Nanobody edits against a RelE/ParE family toxin

The target was a type II toxin-antitoxin system RelE/ParE family toxin from the Chryseobacterium group.

Target sequence: MLYFKVMKIEITPEFQAKLKRQIIYISQDKPLAAKNLSKLIYSEIRKNGNMAFKHKISKFFRSDQIRELIVKGSSIIYEIVRSENKIVVFGFHKWEEELRE

Starting nanobody, numbered sequentially along the chain: EVQLVESGGGLVQAGDSLRLSCTASGRTSYTANRAWFRQAPGKEREFVSVINLSDDKTDYADSVRGRFSISADSAKNTVYLQMNSLKPEDTAVYYCAVDFDPVNPKKRRVPEYDHWGQGTQVTVSS

The two are predicted to dock like this:
Amino acid sequence: MLYFKVMKIEITPEFQAKLKRQIIYISQDKPLAAKNLSKLIYSEIRKNGNMAFKHKISKFFRSDQIRELIVKGSSIIYEIVRSENKIVVFGFHKWEEELRE
Amino acid sequence: EVQLVESGGGLVQAGDSLRLSCTASGRTSYTANRAWFRQAPGKEREFVSVINLSDDKTDYADSVRGRFSISADSAKNTVYLQMNSLKPEDTAVYYCAVDFDPVNPKKRRVPEYDHWGQGTQVTVSS
Repeated sequence: MLYFKVMKIEITPEFQAKLKRQIIYISQDKPLAAKNLSKLIYSEIRKNGNMAFKHKISKFFRSDQIRELIVKGSSIIYEIVRSENKIVVFGFHKWEEELRE
Repeated sequence: EVQLVESGGGLVQAGDSLRLSCTASGRTSYTANRAWFRQAPGKEREFVSVINLSDDKTDYADSVRGRFSISADSAKNTVYLQMNSLKPEDTAVYYCAVDFDPVNPKKRRVPEYDHWGQGTQVTVSS
């Protein structure tokens, strides 16, 4: 019998606000791309309950329990909270592909 | 889940110095950038300074560069703003803010910050 410890997923209002702002910004020119990115990000977050320990430790925080999930040039930053068997998705950063004037 | 409490505001005269403190509680391990903003009566909230807590890099608004200094004491979860050579135009409510995104301290816009303190009044008389 396979035993899996599926972690609960908490998504913070801070993450949601940052993602929403980025999605609104993208949708001004590329509404389909914005919709698809939003769907993909939330889909990858939902999968993270099974794979939380496989993603890279964030170098920006002084904890080996804060990890980054990368989705299409965006970092989704979360903490593994073992004592509550959950992950807390709290941070979002969109990496710029190219600088333009 | 992050609470910020500012302190150290007051009434001073032009040329004086003042040090503001911002102490964080709650989910402080998520805090990547800590910033100071200020808002004068009838004006929009404007950026003053930011420190990135992972690499200690700082940035300042041009109007305060050379006069104000931001620093952090991670053991106390506290960030300071040392304000020197104060001018009447520095009169404002000063707000502390945090951002959970650790990248690039050039985040100067209000919507980029996740949590805010209640503010502390600084009044500089001539």

All structures and binding effects described here came from computation, not from measurement.

The first mutant had isoleucine in place of Leu53, in the binder's CDR2. Predicted affinity was essentially unchanged, and the starting sequence remained the working design. Leucine had made no stable contact, and isoleucine only grazed target Arg62, so rearranging this aliphatic side chain apparently added little.

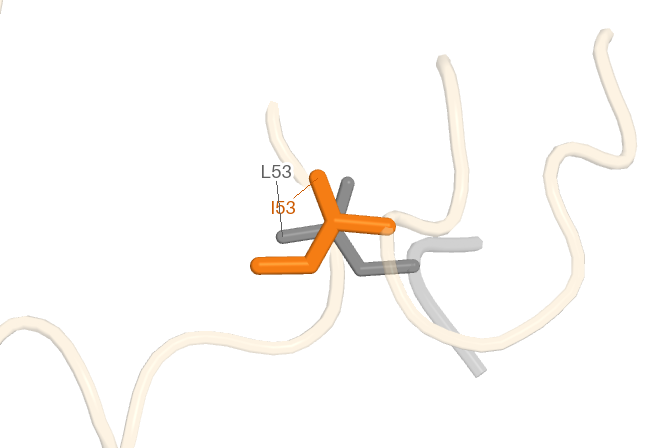
Isoleucine (orange) in place of binder Leu53 (gray), with no target residue (blue in close-ups) near enough to be drawn. Dashes in these pictures mark polar contacts in a single prediction; the text follows the consensus of the predictions, so the two can differ.

With tyrosine in place of His115 in CDR3, predicted affinity decreased sharply, and the edit was dropped. The histidine had rested against target Glu14 and hydrogen-bonded to it. The mutant could not be placed reliably on the target, so a poor fit of the larger ring is only a possible explanation.

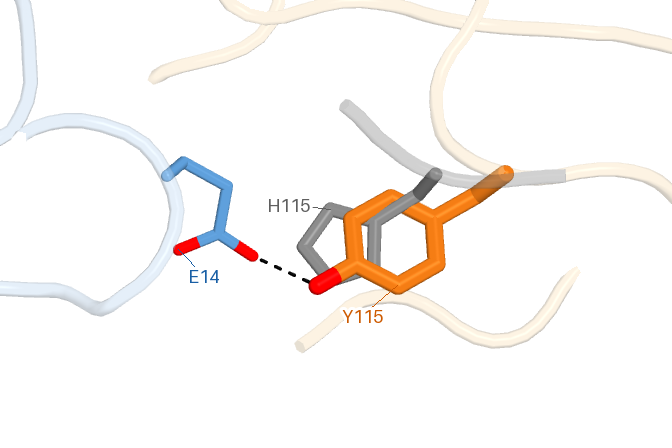
Tyrosine in place of binder His115, with target Glu14.

Glutamine in place of Asn104, also in CDR3, had a positive predicted effect and entered the working design. Asparagine had lacked a lasting contact, while glutamine, one methylene longer, just reached target His93. So faint a contact does not readily explain the gain.

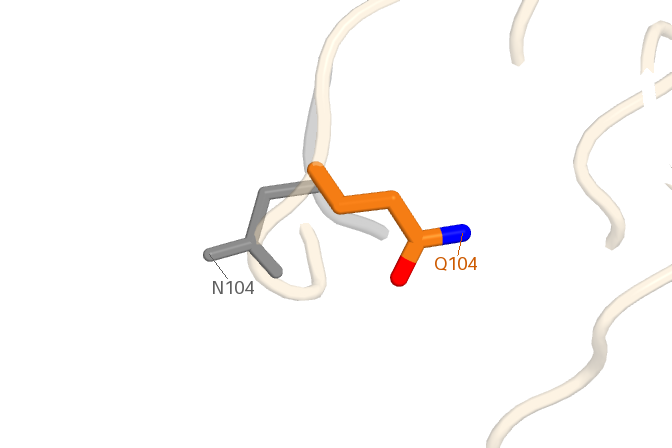
Glutamine in place of binder Asn104, with no target residue near enough to be drawn.

The next mutant combined phenylalanine in place of Tyr30 in CDR1 with glutamate in place of Pro111 in CDR3. It was far inferior by the score and was discarded. Binder Tyr30 had hydrogen-bonded to target Glu79 and lain against Glu79, Val88 and Phe90, while the backbone of binder Pro111 had bonded to target Arg21. Losing the hydroxyl or the proline's rigidity could have mattered, but the mutant's binding position was too uncertain to tell.

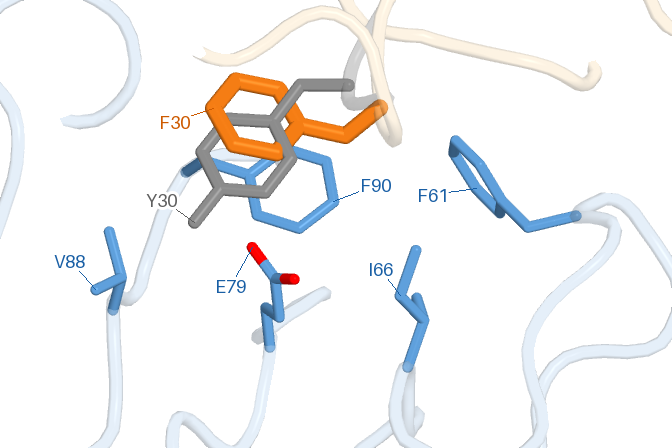
Phenylalanine in place of binder Tyr30, with target Phe61, Ile66, Glu79, Val88 and Phe90.

Valine in place of Thr31 in CDR1 came with serine in place of Asp101 in CDR3. Predicted affinity increased, and both were kept. Aspartate had packed against target Lys18 and His93 and hydrogen-bonded to the latter, whereas serine bonded to the backbone of target Phe92. Valine brushed target Phe61 where threonine had made no regular contact, and binder Val103 lost its packing against target Trp95. The small hydroxyl side chain may have suited the target backbone, although neither edit was tested alone.

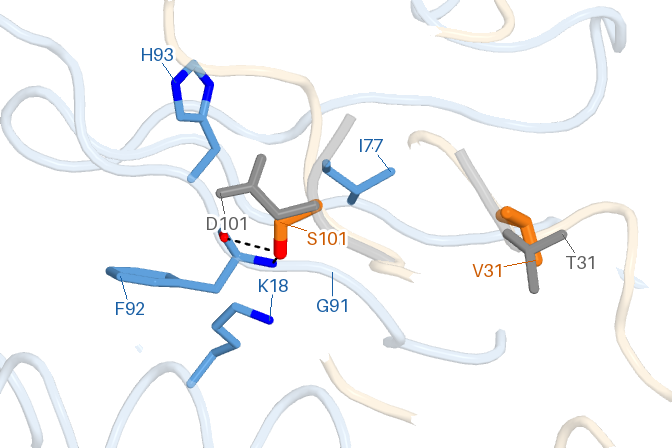
Serine in place of binder Asp101 and valine in place of Thr31, with target Lys18, Phe92 and His93.

Glycine in place of Pro111 had a strongly negative predicted effect, so proline stayed. In the working design, its ring lay against target Arg21, whereas glycine offered only a backbone hydrogen bond to that residue. The loss probably reflected the missing ring surface, a more flexible CDR3, or both.

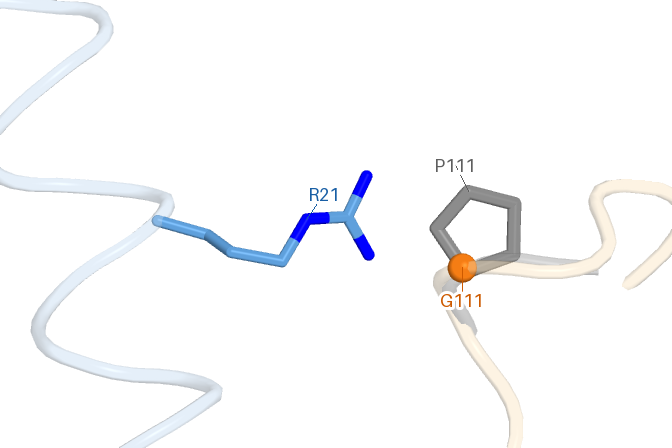
Glycine in place of binder Pro111, with target Arg21.

A mutant with lysine in place of Arg109 in CDR3 scored about level with the working design and was not adopted. The binder's arginine had sat near the similarly charged target Arg21, and lysine made no consistent contact. Relieving that apparent repulsion seemed to matter little.

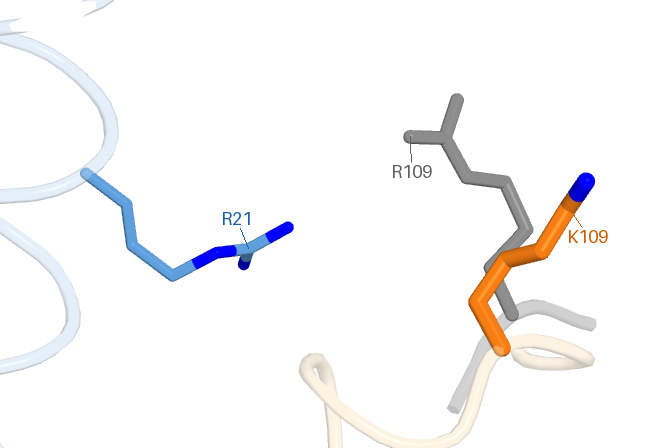
Lysine in place of binder Arg109, with target Arg21.

Aspartate in place of Tyr30 was paired with asparagine in place of Ser101. Predicted affinity decreased greatly, and neither was retained. No dependable binding arrangement emerged. Aspartate removed the ring that had covered target Val88 and Phe90 and may have put a negative charge near target Glu79, while asparagine may have disrupted the bond to the backbone of target Phe92.

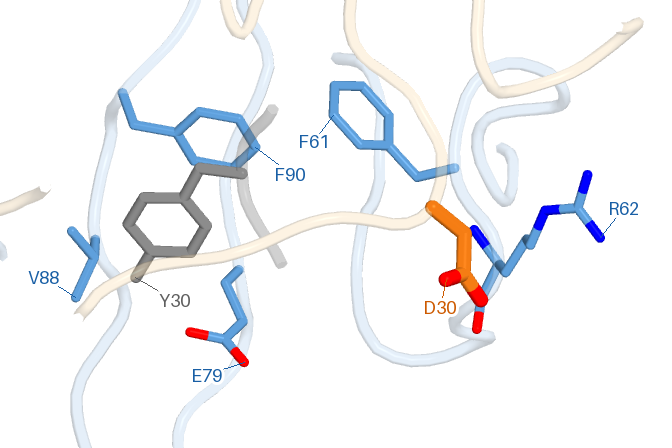
Aspartate in place of binder Tyr30, laid onto the earlier design's pose, with target Glu79, Val88 and Phe90.

Phenylalanine in place of Tyr30 was then combined with asparagine in place of Ser101. This mutant was also far inferior by the score and was set aside. Phenylalanine preserved the packing against target Glu79, Val88 and Phe90 but could not hydrogen-bond to Glu79. Asparagine exchanged the bond to the backbone of target Phe92 for packing and a hydrogen bond with His93, and binder Pro111 no longer lay against target Arg21. Either lost hydrogen bond could have contributed, as could the lost packing.

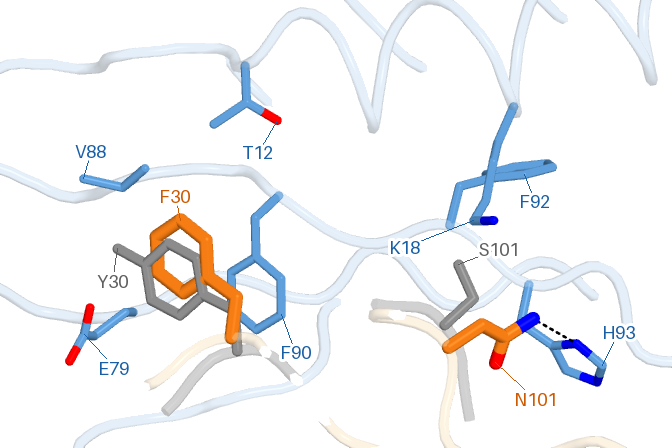
Phenylalanine in place of binder Tyr30 and asparagine in place of Ser101, with target Glu79, Val88, Phe90, Phe92 and His93.

For arginine in place of Ser29 in CDR1, the predicted effect was positive, and the edit was carried forward. Serine had only skimmed target Phe61 and Ile66. Arginine lay along target Glu79 and formed a salt bridge with it. Its length and positive charge probably gave that carboxylate another partner alongside binder Tyr30.

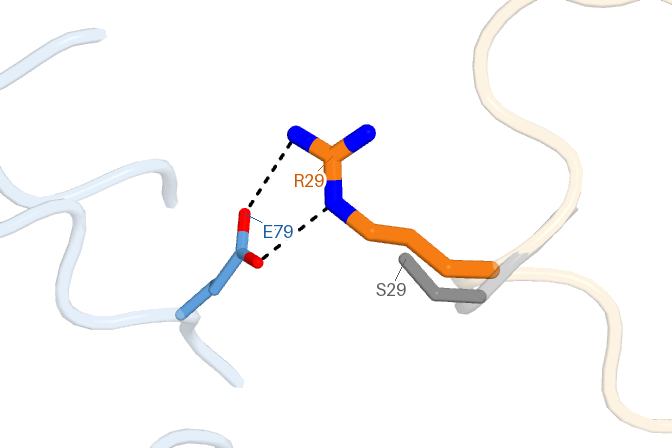
Arginine in place of binder Ser29, with target Glu79.

Another mutant carried isoleucine in place of Ser101 and threonine in place of Pro102. The predicted effect was strongly negative, and the working design stood. Serine had bonded to the backbone of target Phe92, and proline had nestled against target Phe60, Phe61 and Ile77. Isoleucine has no hydroxyl, and threonine is more polar and less constrained than proline, so both were plausible mismatches. The modelled complex was too uncertain to confirm either.

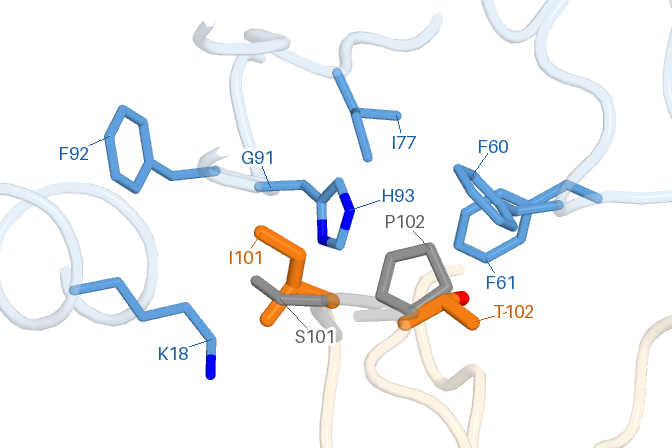
Isoleucine in place of binder Ser101 and threonine in place of Pro102, with target Phe60, Phe61, Ile77 and Phe92.

Tyrosine in place of Leu53 in CDR2, together with serine in place of Asp99 in CDR3, proved superior by the score. Both joined the working design. Where leucine had hardly reached target Arg62, tyrosine packed against Phe61 and Arg62 and made a backbone hydrogen bond to Arg62. At binder position 99, a salt bridge with target Lys18 became a hydrogen bond. Elsewhere, binder Asp56 gained a salt bridge with target Arg62, while binder Pro102 and Val103 lost their packing against target Phe61 and His93, respectively. Closer engagement of CDR2 may have outweighed these losses, but each edit's share was unresolved.

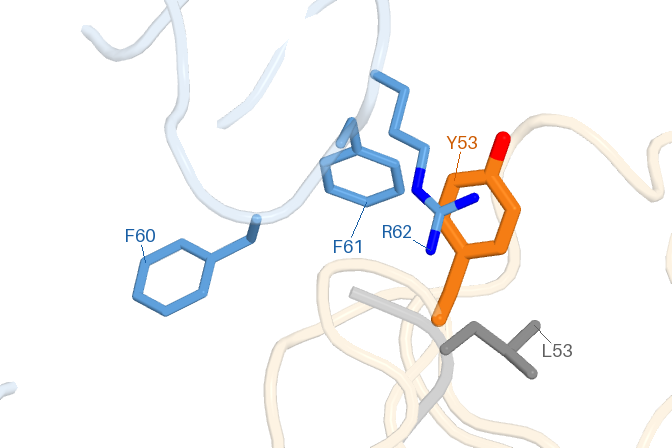
Tyrosine in place of binder Leu53, with target Phe60, Phe61 and Arg62.

With leucine in place of Ala32 in CDR1 and asparagine in place of Asp114 in CDR3, predicted affinity decreased steeply, and both were rejected. Alanine had contacted target Phe61, and leucine reached Phe60 as well. Aspartate had packed against target Glu14 and formed a salt bridge with Lys18, but neutral asparagine scarcely met either. Binder Glu112 gained a salt bridge with target Lys18, yet the binder lost Tyr53's packing against Phe61, Asp56's bridge to Arg62 and Ser99's bond to Lys18. Crowding by leucine and loss of the negative charge were both possible causes.

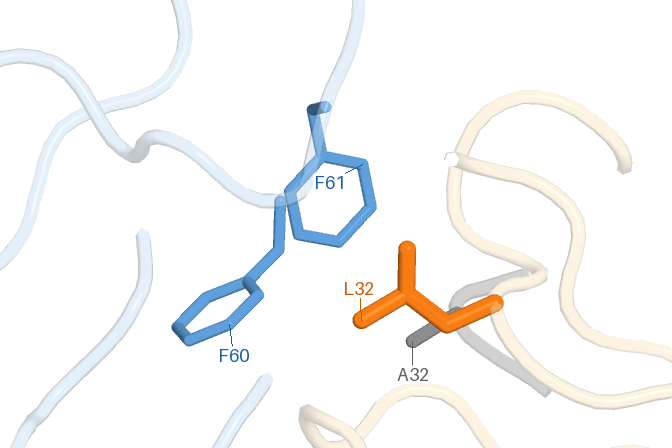
Leucine in place of binder Ala32, with target Phe60 and Phe61.

Phenylalanine in place of Tyr53 and leucine in place of Gln104 together had a roughly neutral predicted effect and were not kept. Phenylalanine did not maintain tyrosine's contacts with target Phe61 and Arg62. Glutamine had by now been hydrogen-bonding to the backbone of target Lys94, whereas leucine leaned on target Trp95. The new hydrophobic contact may have offset the losses, or the lost contacts may have been worth little.

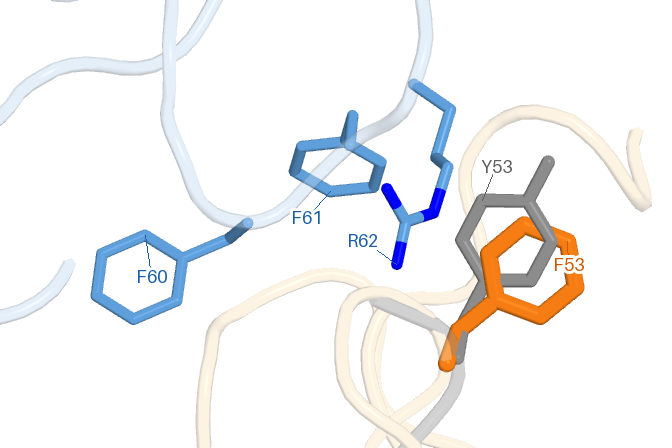
Phenylalanine in place of binder Tyr53, with target Phe60, Phe61 and Arg62.

A mutant with alanine in place of Val31 and glutamine in place of Arg109 was inferior by the score and went no further. Alanine gave up valine's light touch on target Phe61, and neither side chain at binder position 109 held a stable contact. Binder Tyr53 lost its packing and backbone hydrogen bond with target Arg62, suggesting an indirect effect on CDR2 that could not be assigned to either edit.

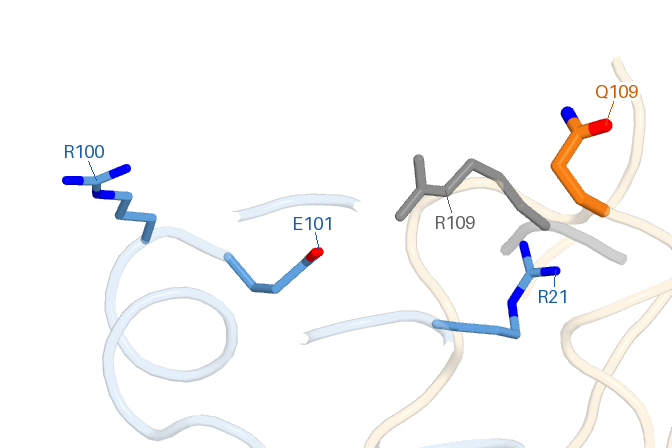
Glutamine in place of binder Arg109, with target Arg21, Arg100 and Glu101.

Tyrosine in place of Arg27 in CDR1 decreased predicted affinity, so arginine remained. It had formed a salt bridge with target Glu10 despite lying near the positive target Lys86, and tyrosine found no lasting partner. The attraction apparently counted for more than the repulsion.

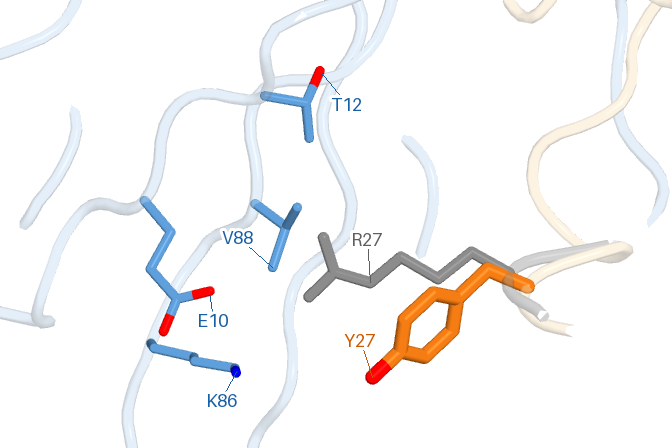
Tyrosine in place of binder Arg27, with target Glu10, Thr12, Lys86 and Val88.

Tryptophan in place of Ser99 had a large negative predicted effect and was not taken up. The indole packed against target Lys18, replacing serine's hydrogen bond. Binder Tyr53 also lost its packing against target Phe61 and Arg62, and binder Ser101 its bond to the backbone of target Phe92. A position that had accommodated aspartate and serine probably could not take this bulk without disturbing the surrounding loops.

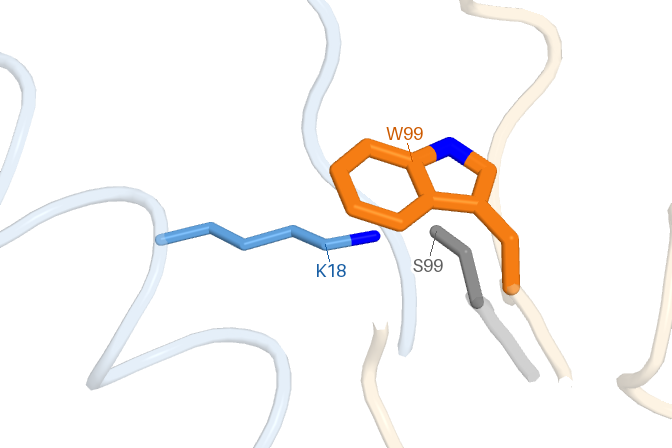
Tryptophan in place of binder Ser99, with target Lys18.

The best design overall carried arginine in place of Ser29, valine in place of Thr31, tyrosine in place of Leu53, serine in place of both Asp99 and Asp101, and glutamine in place of Asn104. It was far superior to the start by the score, and its interface was predicted with confidence.

Final sequence: EVQLVESGGGLVQAGDSLRLSCTASGRTRYVANRAWFRQAPGKEREFVSVINYSDDKTDYADSVRGRFSISADSAKNTVYLQMNSLKPEDTAVYYCAVSFSPVQPKKRRVPEYDHWGQGTQVTVSS

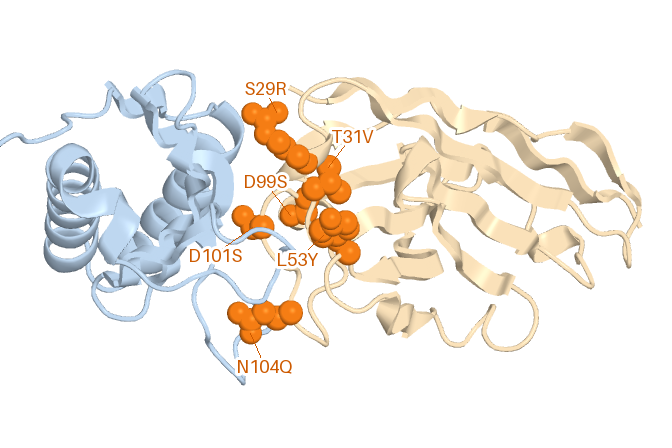
The final complex, with the target pale blue, the binder pale orange and side chains that differ from the start as orange spheres.

In the binder's CDR1, the predictions favored arginines at 27 and 29, facing target Glu10 and Glu79. In CDR3, they favored a small polar side chain at 99 beside target Lys18, proline at 111 against target Arg21 and histidine at 115 against target Glu14. Glutamine was preferred to asparagine at 104, where it eventually reached the backbone of target Lys94.

Paired edits gave less direct support for binder Tyr30 across target Glu79, Val88 and Phe90, Val31 and a compact Ala32 near target Phe61, and Tyr53 against target Phe61 and Arg62. The same held for binder Ser101 at the backbone of target Phe92, Pro102 against target Phe60 and Ile77, and an acidic Asp114 beside target Lys18. Binder Phe100 covered target Glu14 and Phe90 but was never varied. The predictions argued most clearly against tryptophan at binder position 99, glycine at 111 and tyrosine at 27 or 115, and every mutant that replaced Tyr30 or Ser101 fared much worse, though always with a second edit present.